# Mutating a minibinder against a Burkholderiaceae hydrolase

Target, a hydrolase transmembrane protein from Burkholderiaceae (possibly one domain of it): MRPNFRGVGKTEGTHDNGIGEQDDMLAVLDWMRTQAEWSPEVATLPLALGGFSFGSFVVSQVARRLAEAGTPAERLALVGTATSRWDVAPVPADTIVIHGELDDTVPLAAVLDWARPQELPVIVIPGADHFFHRKLHLIRQQIAGAWTPRS

Starting minibinder, 81 residues: SKKVFVVMIERGPDGKQELAVTVVDKKGNEKTYPAKNLNEVFELLKKLLKDPDVKMIMVMMKASKKSAEILRQIMLGFADQ

A model of the two together, with the target as the first chain:
């Protein structure tokens, strides 16, 4: 049996699984870490990651990869977490997760199912849709003051 | 000391991503600089990270203006002490 047959049936629906987007995000972070020779402050700047919809999946995977490498992000915020269509990774317990009650792109039930095994709180905005029409200010409000960088 | 916020929102059409760097200064003013590719992002970061008035930097990889506004709210929430 050849390893390539393990990927059969994943072709169209699992293209690169967002690997390109993950790699692009990591390229920015790796660039910053290599700046110690001219700016040690830049190389060690406190880092948070944020993701919306598909980007929440990318951020979850980048955050996992950073933690495995011993260089975790300090804080995550995820909005419209794309748990119905993507394999969103488990996230740190202090991750801020915000979801619209009326989100018909990513149903609330899917986010709650993903969060439950992690004992992860989810902030639900009543009346909000996927794009938070007329409710954008509540996203900022829920995050305000939540992150005090460690270094 | 400055904070960095890196964000991703949507896969762009045909795999393209709009890139931008947004800064928030110590007074809460925002400015956004578009970028055509990662090399332009790096050149912007090199300049902006030296600016003592910059409090927070967001690197954005986005597909739409609606999605970018959500990420802007996340950034501003993190910038609010």
């Amino acid at each position: 049996m050849r390893p390539n047959f393990r990927g059969v049936g994943k072709t169209e629906g699992t293209h690169d699984n967002g690997i390109g987007e993950q790699d692009d995000m990591l390229a920015v972070l790796d660039w910053m870490r290599t700046q110690a020779e001219w700016s040690p402050e830049v190389a060690t700047l406190p880092l948070a990651l944020g993701g919306f919809s598909f980007g929440s999946f990318v951020v979850s995977q980048v955050a996992r990869r950073l933690a495995e490498a011993g260089t975790p992000a300090e804080r995550l915020a995820l909005v419209g977490t794309a748990t119905s269509r993507w394999d969103v990774a488990p996230v740190p317990a202090d991750t801020i997760v915000i979801h619209g009650e009326l989100d018909d792109t990513v149903p609330l039930a899917a986010v709650l199912d993903w969060a439950r095994p992690q004992e992860l709180p989810v902030i639900v905005i009543p009346g909000a849709d996927h794009f938070f029409h007329r409710k954008l200010h509540l996203i900022r409000q829920q995050i305000a003051g939540a992150w005090t960088p460690r270094s | 000391s400055k904070k960095v916020f890196v964000v991703m929102i949507e896969r762009g059409p045909d795999g393209k991503q709009e890139l931008a760097v947004t800064v928030v200064d110590k007074k809460g003013n925002e400015k956004t600089y578009p970028a055509k590719n990662l090399n332009e992002v790096f050149e912007l970061l090199k300049k902006l990270l030296k600016d003592p008035d910059v409090k927070m930097i967001m690197v954005m990889m986005k597909a739409s203006k609606k999605s970018a506004e959500i990420l802007r709210q996340i950034m501003l929430g993190f910038a609010d002490q």

The binder's first strand pairs with the target's backbone between Pro46 and Phe52. Its first helix rests against target Val28, Trp31 and Trp38, and its second against Phe52, Phe131 and the helix from Leu136 to Ile143.

All structures and changes in binding here are computed predictions, not measurements. Each design mutates the template, the best binder so far, and is compared with it.

## Design 1

Problem: What do M56I and L71W do together?

Solution: Predicted binding is weaker, so the starting binder remains the template. Binder position 56 trades a faint contact with target Trp147 for faint ones with Leu45, Pro46 and Ala48. In the second helix, Trp71 keeps leucine's contact with target Gly51 and adds Phe52. The added contact does not explain the decline, and neither mutation can be singled out.

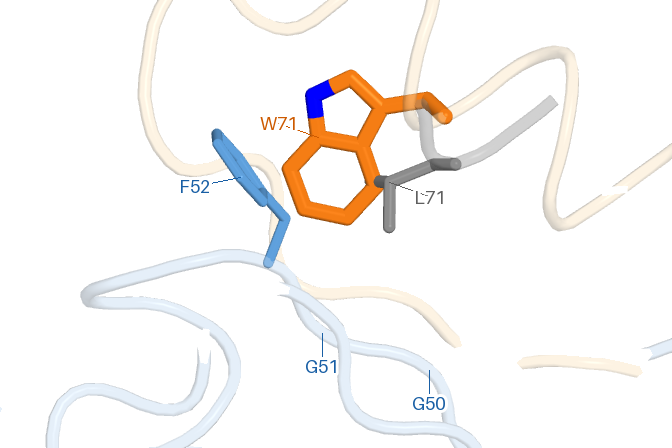
L71W beside target Gly50, Gly51 and Phe52, with the old side chain gray, the new one orange and target residues blue. Each close-up shows one of several predicted models, with close polar atoms joined by dashes; some don't hold up in repeat predictions, and the text doesn't count them.

## Design 2

Problem: How does F42M, in the first helix, fare?

Solution: It is predicted to be neutral and is not kept. Binder Phe42 lies against target Val28 and Trp31, whereas methionine holds only Trp31. A flexible hydrophobic chain seems an adequate substitute for the ring.

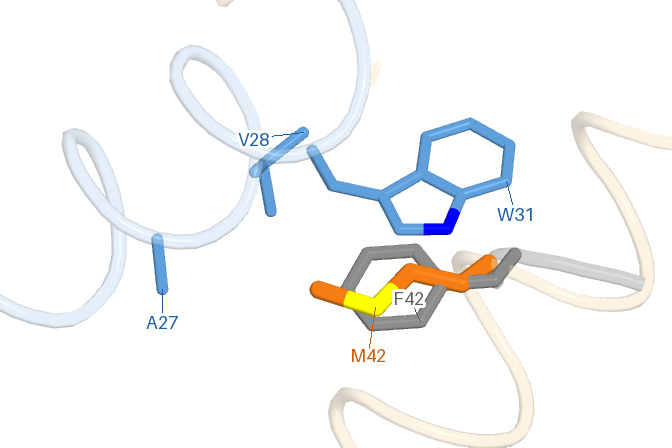
F42M with target Ala27, Val28 and Trp31.

## Design 3

Problem: What follows from E10Q with K46F?

Solution: The pair scores about level with the template, which stays. Binder loop residue Glu10 only grazes the target, while Gln10 meets its Phe52 and hydrogen-bonds to the Gly55 backbone. Binder position 46 keeps target Trp31 but loses Trp38. Gain and loss may cancel, or both may be minor.

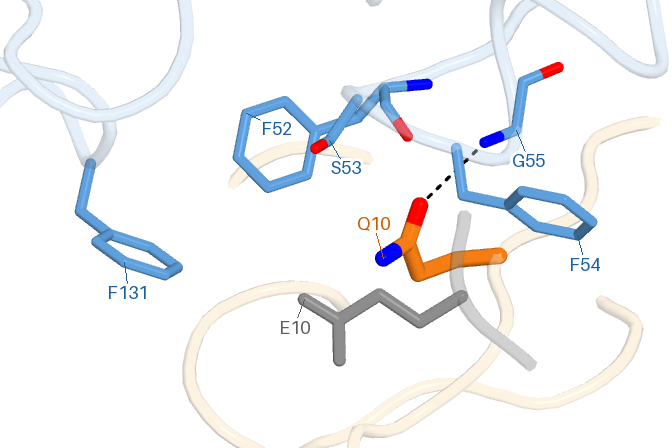
E10Q with target Phe52, Phe54, Gly55 and Phe131.

## Design 4

Problem: Do K46S and L76V change the ranking?

Solution: The design ranks about the same and is set aside. Binder Lys46 spans target Trp31 and Trp38, but the short serine merely brushes Trp31. Val76, like leucine, touches target Arg140. Neither position appears to need its longer side chain.

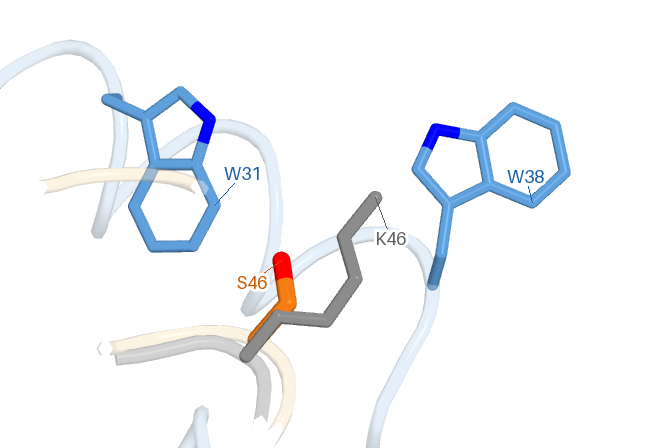
K46S with target Trp31 and Trp38.

## Design 5

Problem: What is the effect of V4K plus E69D?

Solution: Predicted binding is essentially unchanged, as is the template. Binder Val4 contacts target Met32 and Leu45 and makes backbone hydrogen bonds to Pro46 and Ala48; lysine retains just a light touch on Pro46. Asp69 preserves the contact with target Leu136. New backbone bonds from binder Val7 and Ile9 to target Gly50 may compensate.

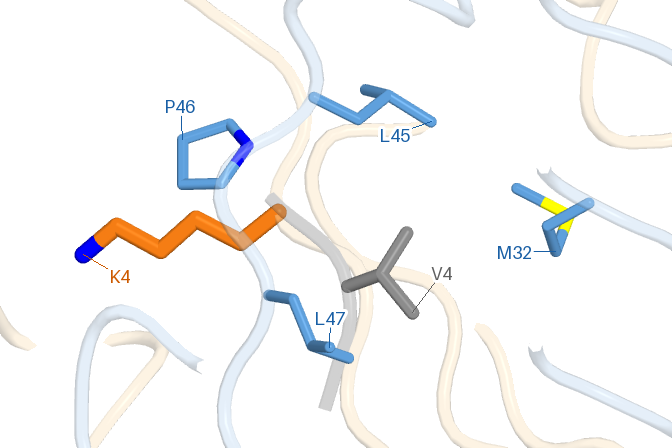
V4K with target Met32, Leu45, Pro46 and Leu47.

## Design 6

Problem: How do M61F and Q73S compare with the template?

Solution: The design is superior by the score and becomes the template. In the binder's fourth strand, Phe61 keeps methionine's contacts with target Asp24 and Met25 and also reaches Val28. In the second helix, Ser73 retains target Ile139 but gives up Leu136 and Arg140. The ring may cover the target helix better, or serine may relieve crowding; the credit cannot be divided.

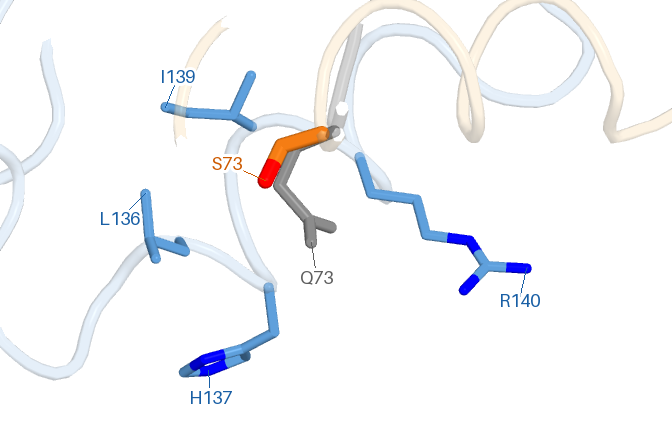
Q73S with target Leu136, His137, Ile139 and Arg140.

## Design 7

Problem: What happens with E10I and L76R?

Solution: The combination is predicted to be deleterious and is dropped. Binder position 10 has no consistent target contact before or after. Arg76 touches target Arg140, as leucine does, but brings positive charges together. Repulsion is plausible, although neither mutation is tested alone.

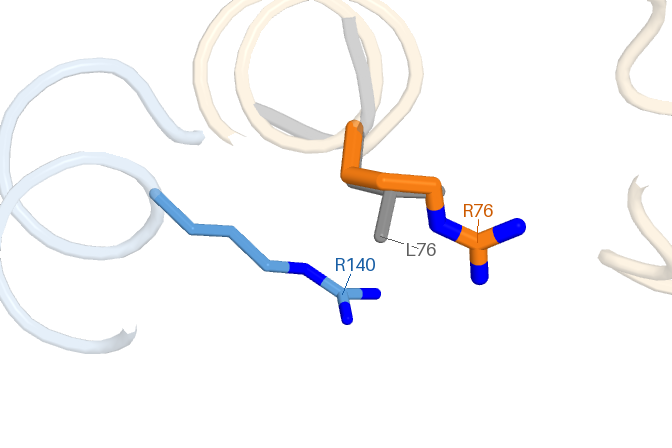
L76R with target Arg140.

## Design 8

Problem: What does L71D do?

Solution: It scores on a par with the template and is not adopted. In this template binder Leu71 only skims target Phe52, and aspartate does likewise. So marginal a contact may explain why a charge is tolerated.

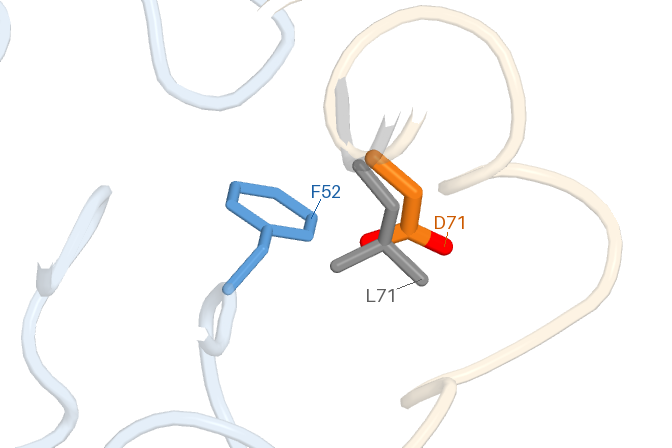
L71D with target Phe52.

## Design 9

Problem: How does I9G, just after the first strand, fare?

Solution: Predicted binding is stronger, and I9G joins M61F and Q73S in the template. Binder Ile9 leans on target Met25; glycine instead forms a backbone hydrogen bond with Gly55. Binder Met8 also bonds to the backbone of target Gly50 and Phe52, and binder Val4 reaches Leu47. These hydrogen bonds are present in the starting binder but not in the previous template, so glycine's flexibility may let the strand settle back into them.

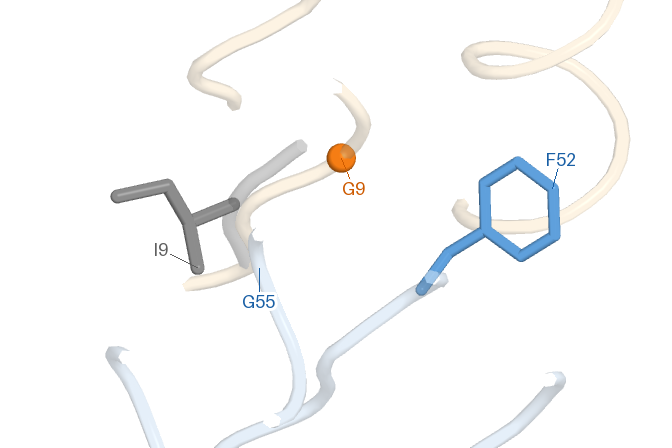
I9G with target Phe52 and Gly55, the old binder overlaid on the new pose.

## Design 10

Problem: What comes of K50F, in the first helix?

Solution: The mutation is predicted to be neutral, so lysine stays. Binder Lys50 forms a salt bridge with target Glu37 and touches Trp38, whereas phenylalanine turns to Ser39 and Val42. The new contacts may offset the lost charge pair.

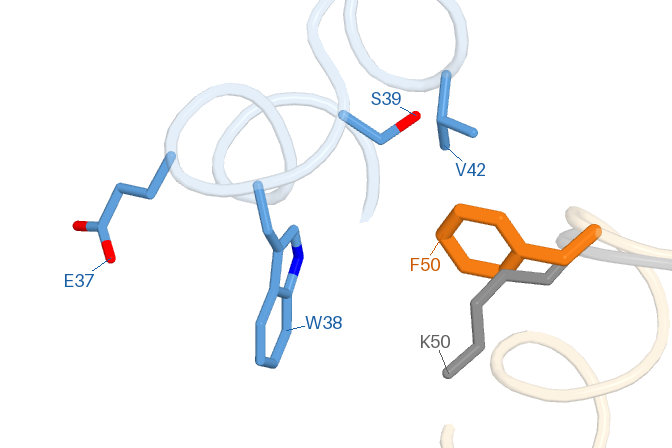
K50F with target Glu37, Trp38, Ser39 and Val42.

## Design 11

Problem: Where does K2W with F42L rank?

Solution: It ranks alongside the template without replacing it. Near the binder's N-terminus, Trp2 makes only glancing contact with target Leu45, which lysine lies against. Leu42 keeps both target Val28 and Trp31, again suggesting that an aliphatic side chain suffices there.

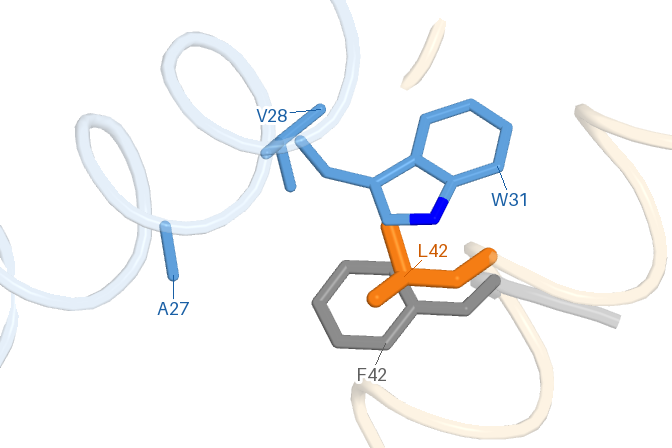
F42L with target Ala27, Val28 and Trp31.

## Design 12

Problem: What is the result of V59H, in the fourth strand?

Solution: It is inferior by the score, and valine is retained. Both residues touch target Val28, so the contacts alone do not explain this. Histidine is larger and more polar, and probably suits this hydrophobic spot or the binder's strand less well.

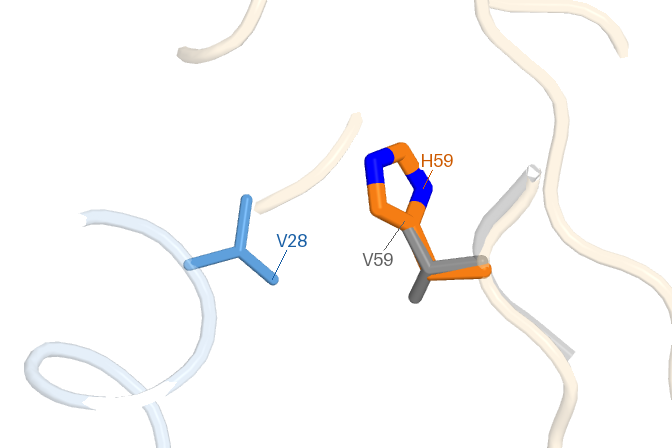
V59H with target Val28.

## Design 13

Problem: Does K46M alter predicted binding?

Solution: It stays about the same, and the template stands. Binder Met46 extends lysine's contact with target Trp31 to Glu37 and Trp38. With phenylalanine and serine also accepted in paired mutations, this position looks permissive.

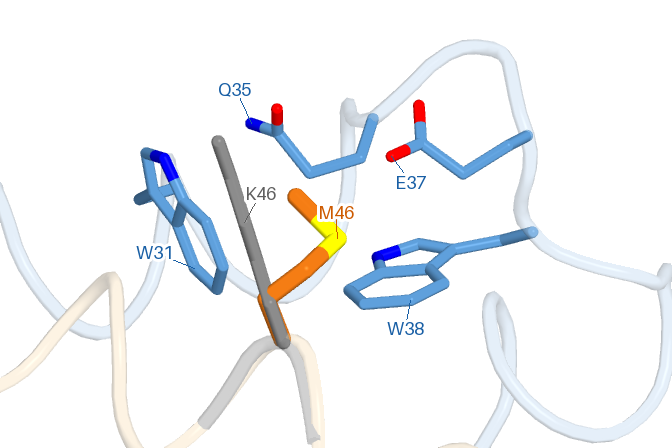
K46M with target Trp31, Gln35, Glu37 and Trp38.

## Design 14

Problem: What about V7L, in the first strand?

Solution: It scores level with the template and is left out. Binder Leu7 adds target Leu49 to valine's contact with Gly50. Meanwhile binder Lys2 loses target Leu45, and Lys3 loses Trp147 and Pro149, possibly cancelling any gain.

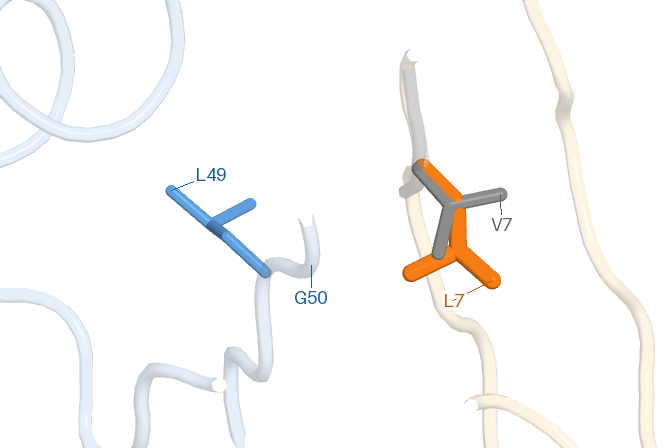
V7L with target Leu49 and Gly50.

## Design 15

Problem: How do K62M and L76K perform together?

Solution: They are predicted to be neutral and are not carried forward. Binder position 62 has no lasting target contact with either side chain. Lys76 touches target Arg140 and places a like charge beside it, so positive charge alone is an incomplete explanation for Design 7.

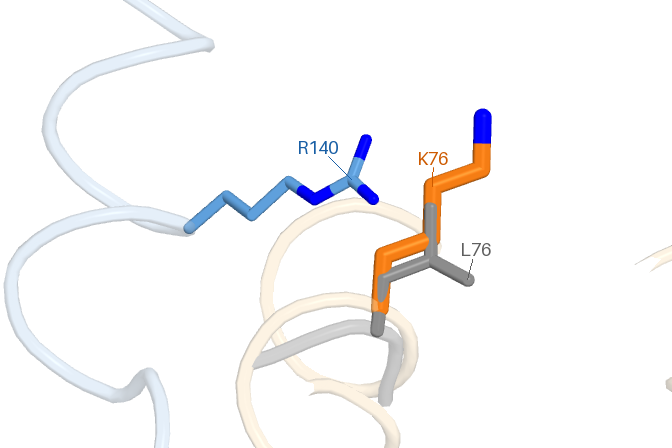
L76K with target Arg140.

## Design 16

Problem: What does M8K do at the end of the first strand?

Solution: Predicted binding hardly moves, and methionine stays. Binder Lys8 keeps the contacts with target Glu21, Met25, Gly55 and Val58 and adds Phe54. The backbone bonds to Gly50 and Phe52 persist. Lysine's long carbon chain probably mimics methionine, and nearby Glu21 may accommodate its charge.

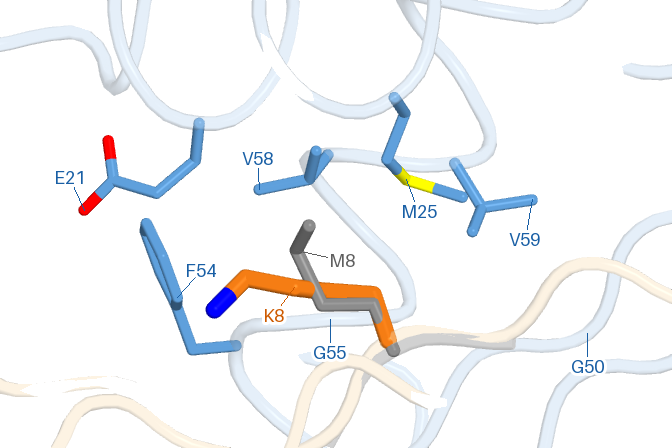
M8K with target Glu21, Met25, Phe54, Gly55 and Val58.

## Design 17

Problem: What is the outcome of E10T with F78A?

Solution: The design ranks about the same, leaving the template in place. Binder Thr10 keeps target Phe52 but loses Phe131. In the second helix, Phe78 nestles among target Ala48, Arg75, Ala77, Ile96, Ile143 and Trp147, while alanine scarcely reaches Ile143. The contacts do not explain why so large a loss is tolerated.

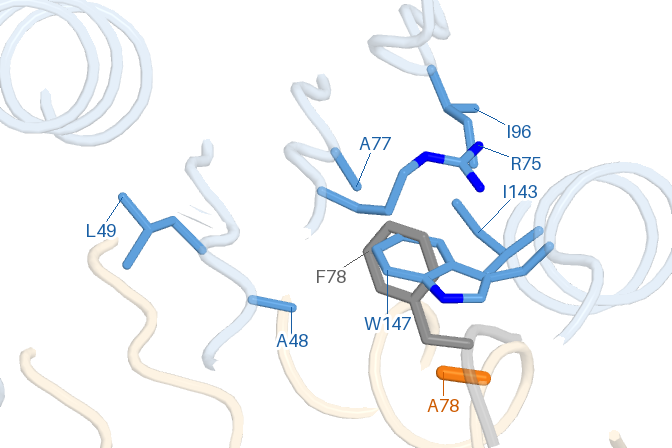
F78A with target Ala48, Arg75, Ala77, Ile96, Ile143 and Trp147.

## Design 18

Problem: How does E69D fare alone?

Solution: It is predicted to be neutral and is not kept. Shortening this second-helix acid loosens its contact with target Leu136, which appears to contribute little.

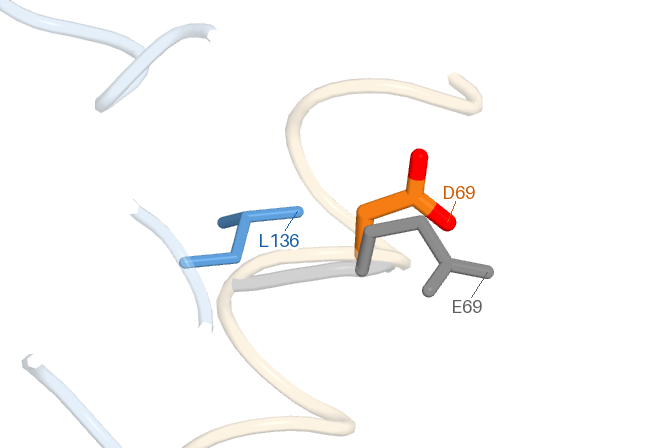
E69D with target Leu136.

## The final binder and its site

The best binder is Design 9, carrying I9G, M61F and Q73S. It ranks better than the start, with a confidently predicted interface.

Final sequence: SKKVFVVMGERGPDGKQELAVTVVDKKGNEKTYPAKNLNEVFELLKKLLKDPDVKMIMVMFKASKKSAEILRSIMLGFADQ

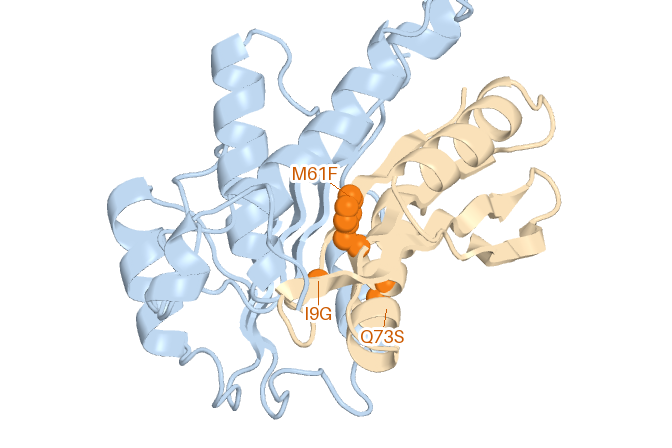
The final complex, with the target pale blue, the binder pale orange and side chains that differ from the start as orange spheres.

The predictions favor a binder strand whose backbone pairs with the target through positions 4, 6 and 8, followed by glycine at 9 bonding to target Gly55. They also favor phenylalanine at 61, against target Asp24 and Met25, together with small serine at 73, beside Ile139.

Hydrophobic side chains suit the patch around target Val28 and Trp31: valine at binder position 59, and phenylalanine, leucine or methionine at 42. Binder Ile70 and Ile74 cover target Val79 and neighboring hydrophobic residues, while binder Arg11 forms salt bridges with target Asp16 and Glu21, and binder Asp80 with Arg140. These last four binder positions are never mutated, so their importance is inferred from structure alone.

Binder positions 46, 50 and 69 tolerate the changes tried, and extra contacts do not by themselves improve predicted binding. The predictions argue against histidine at 59 and against the pairs M56I with L71W and E10I with L76R.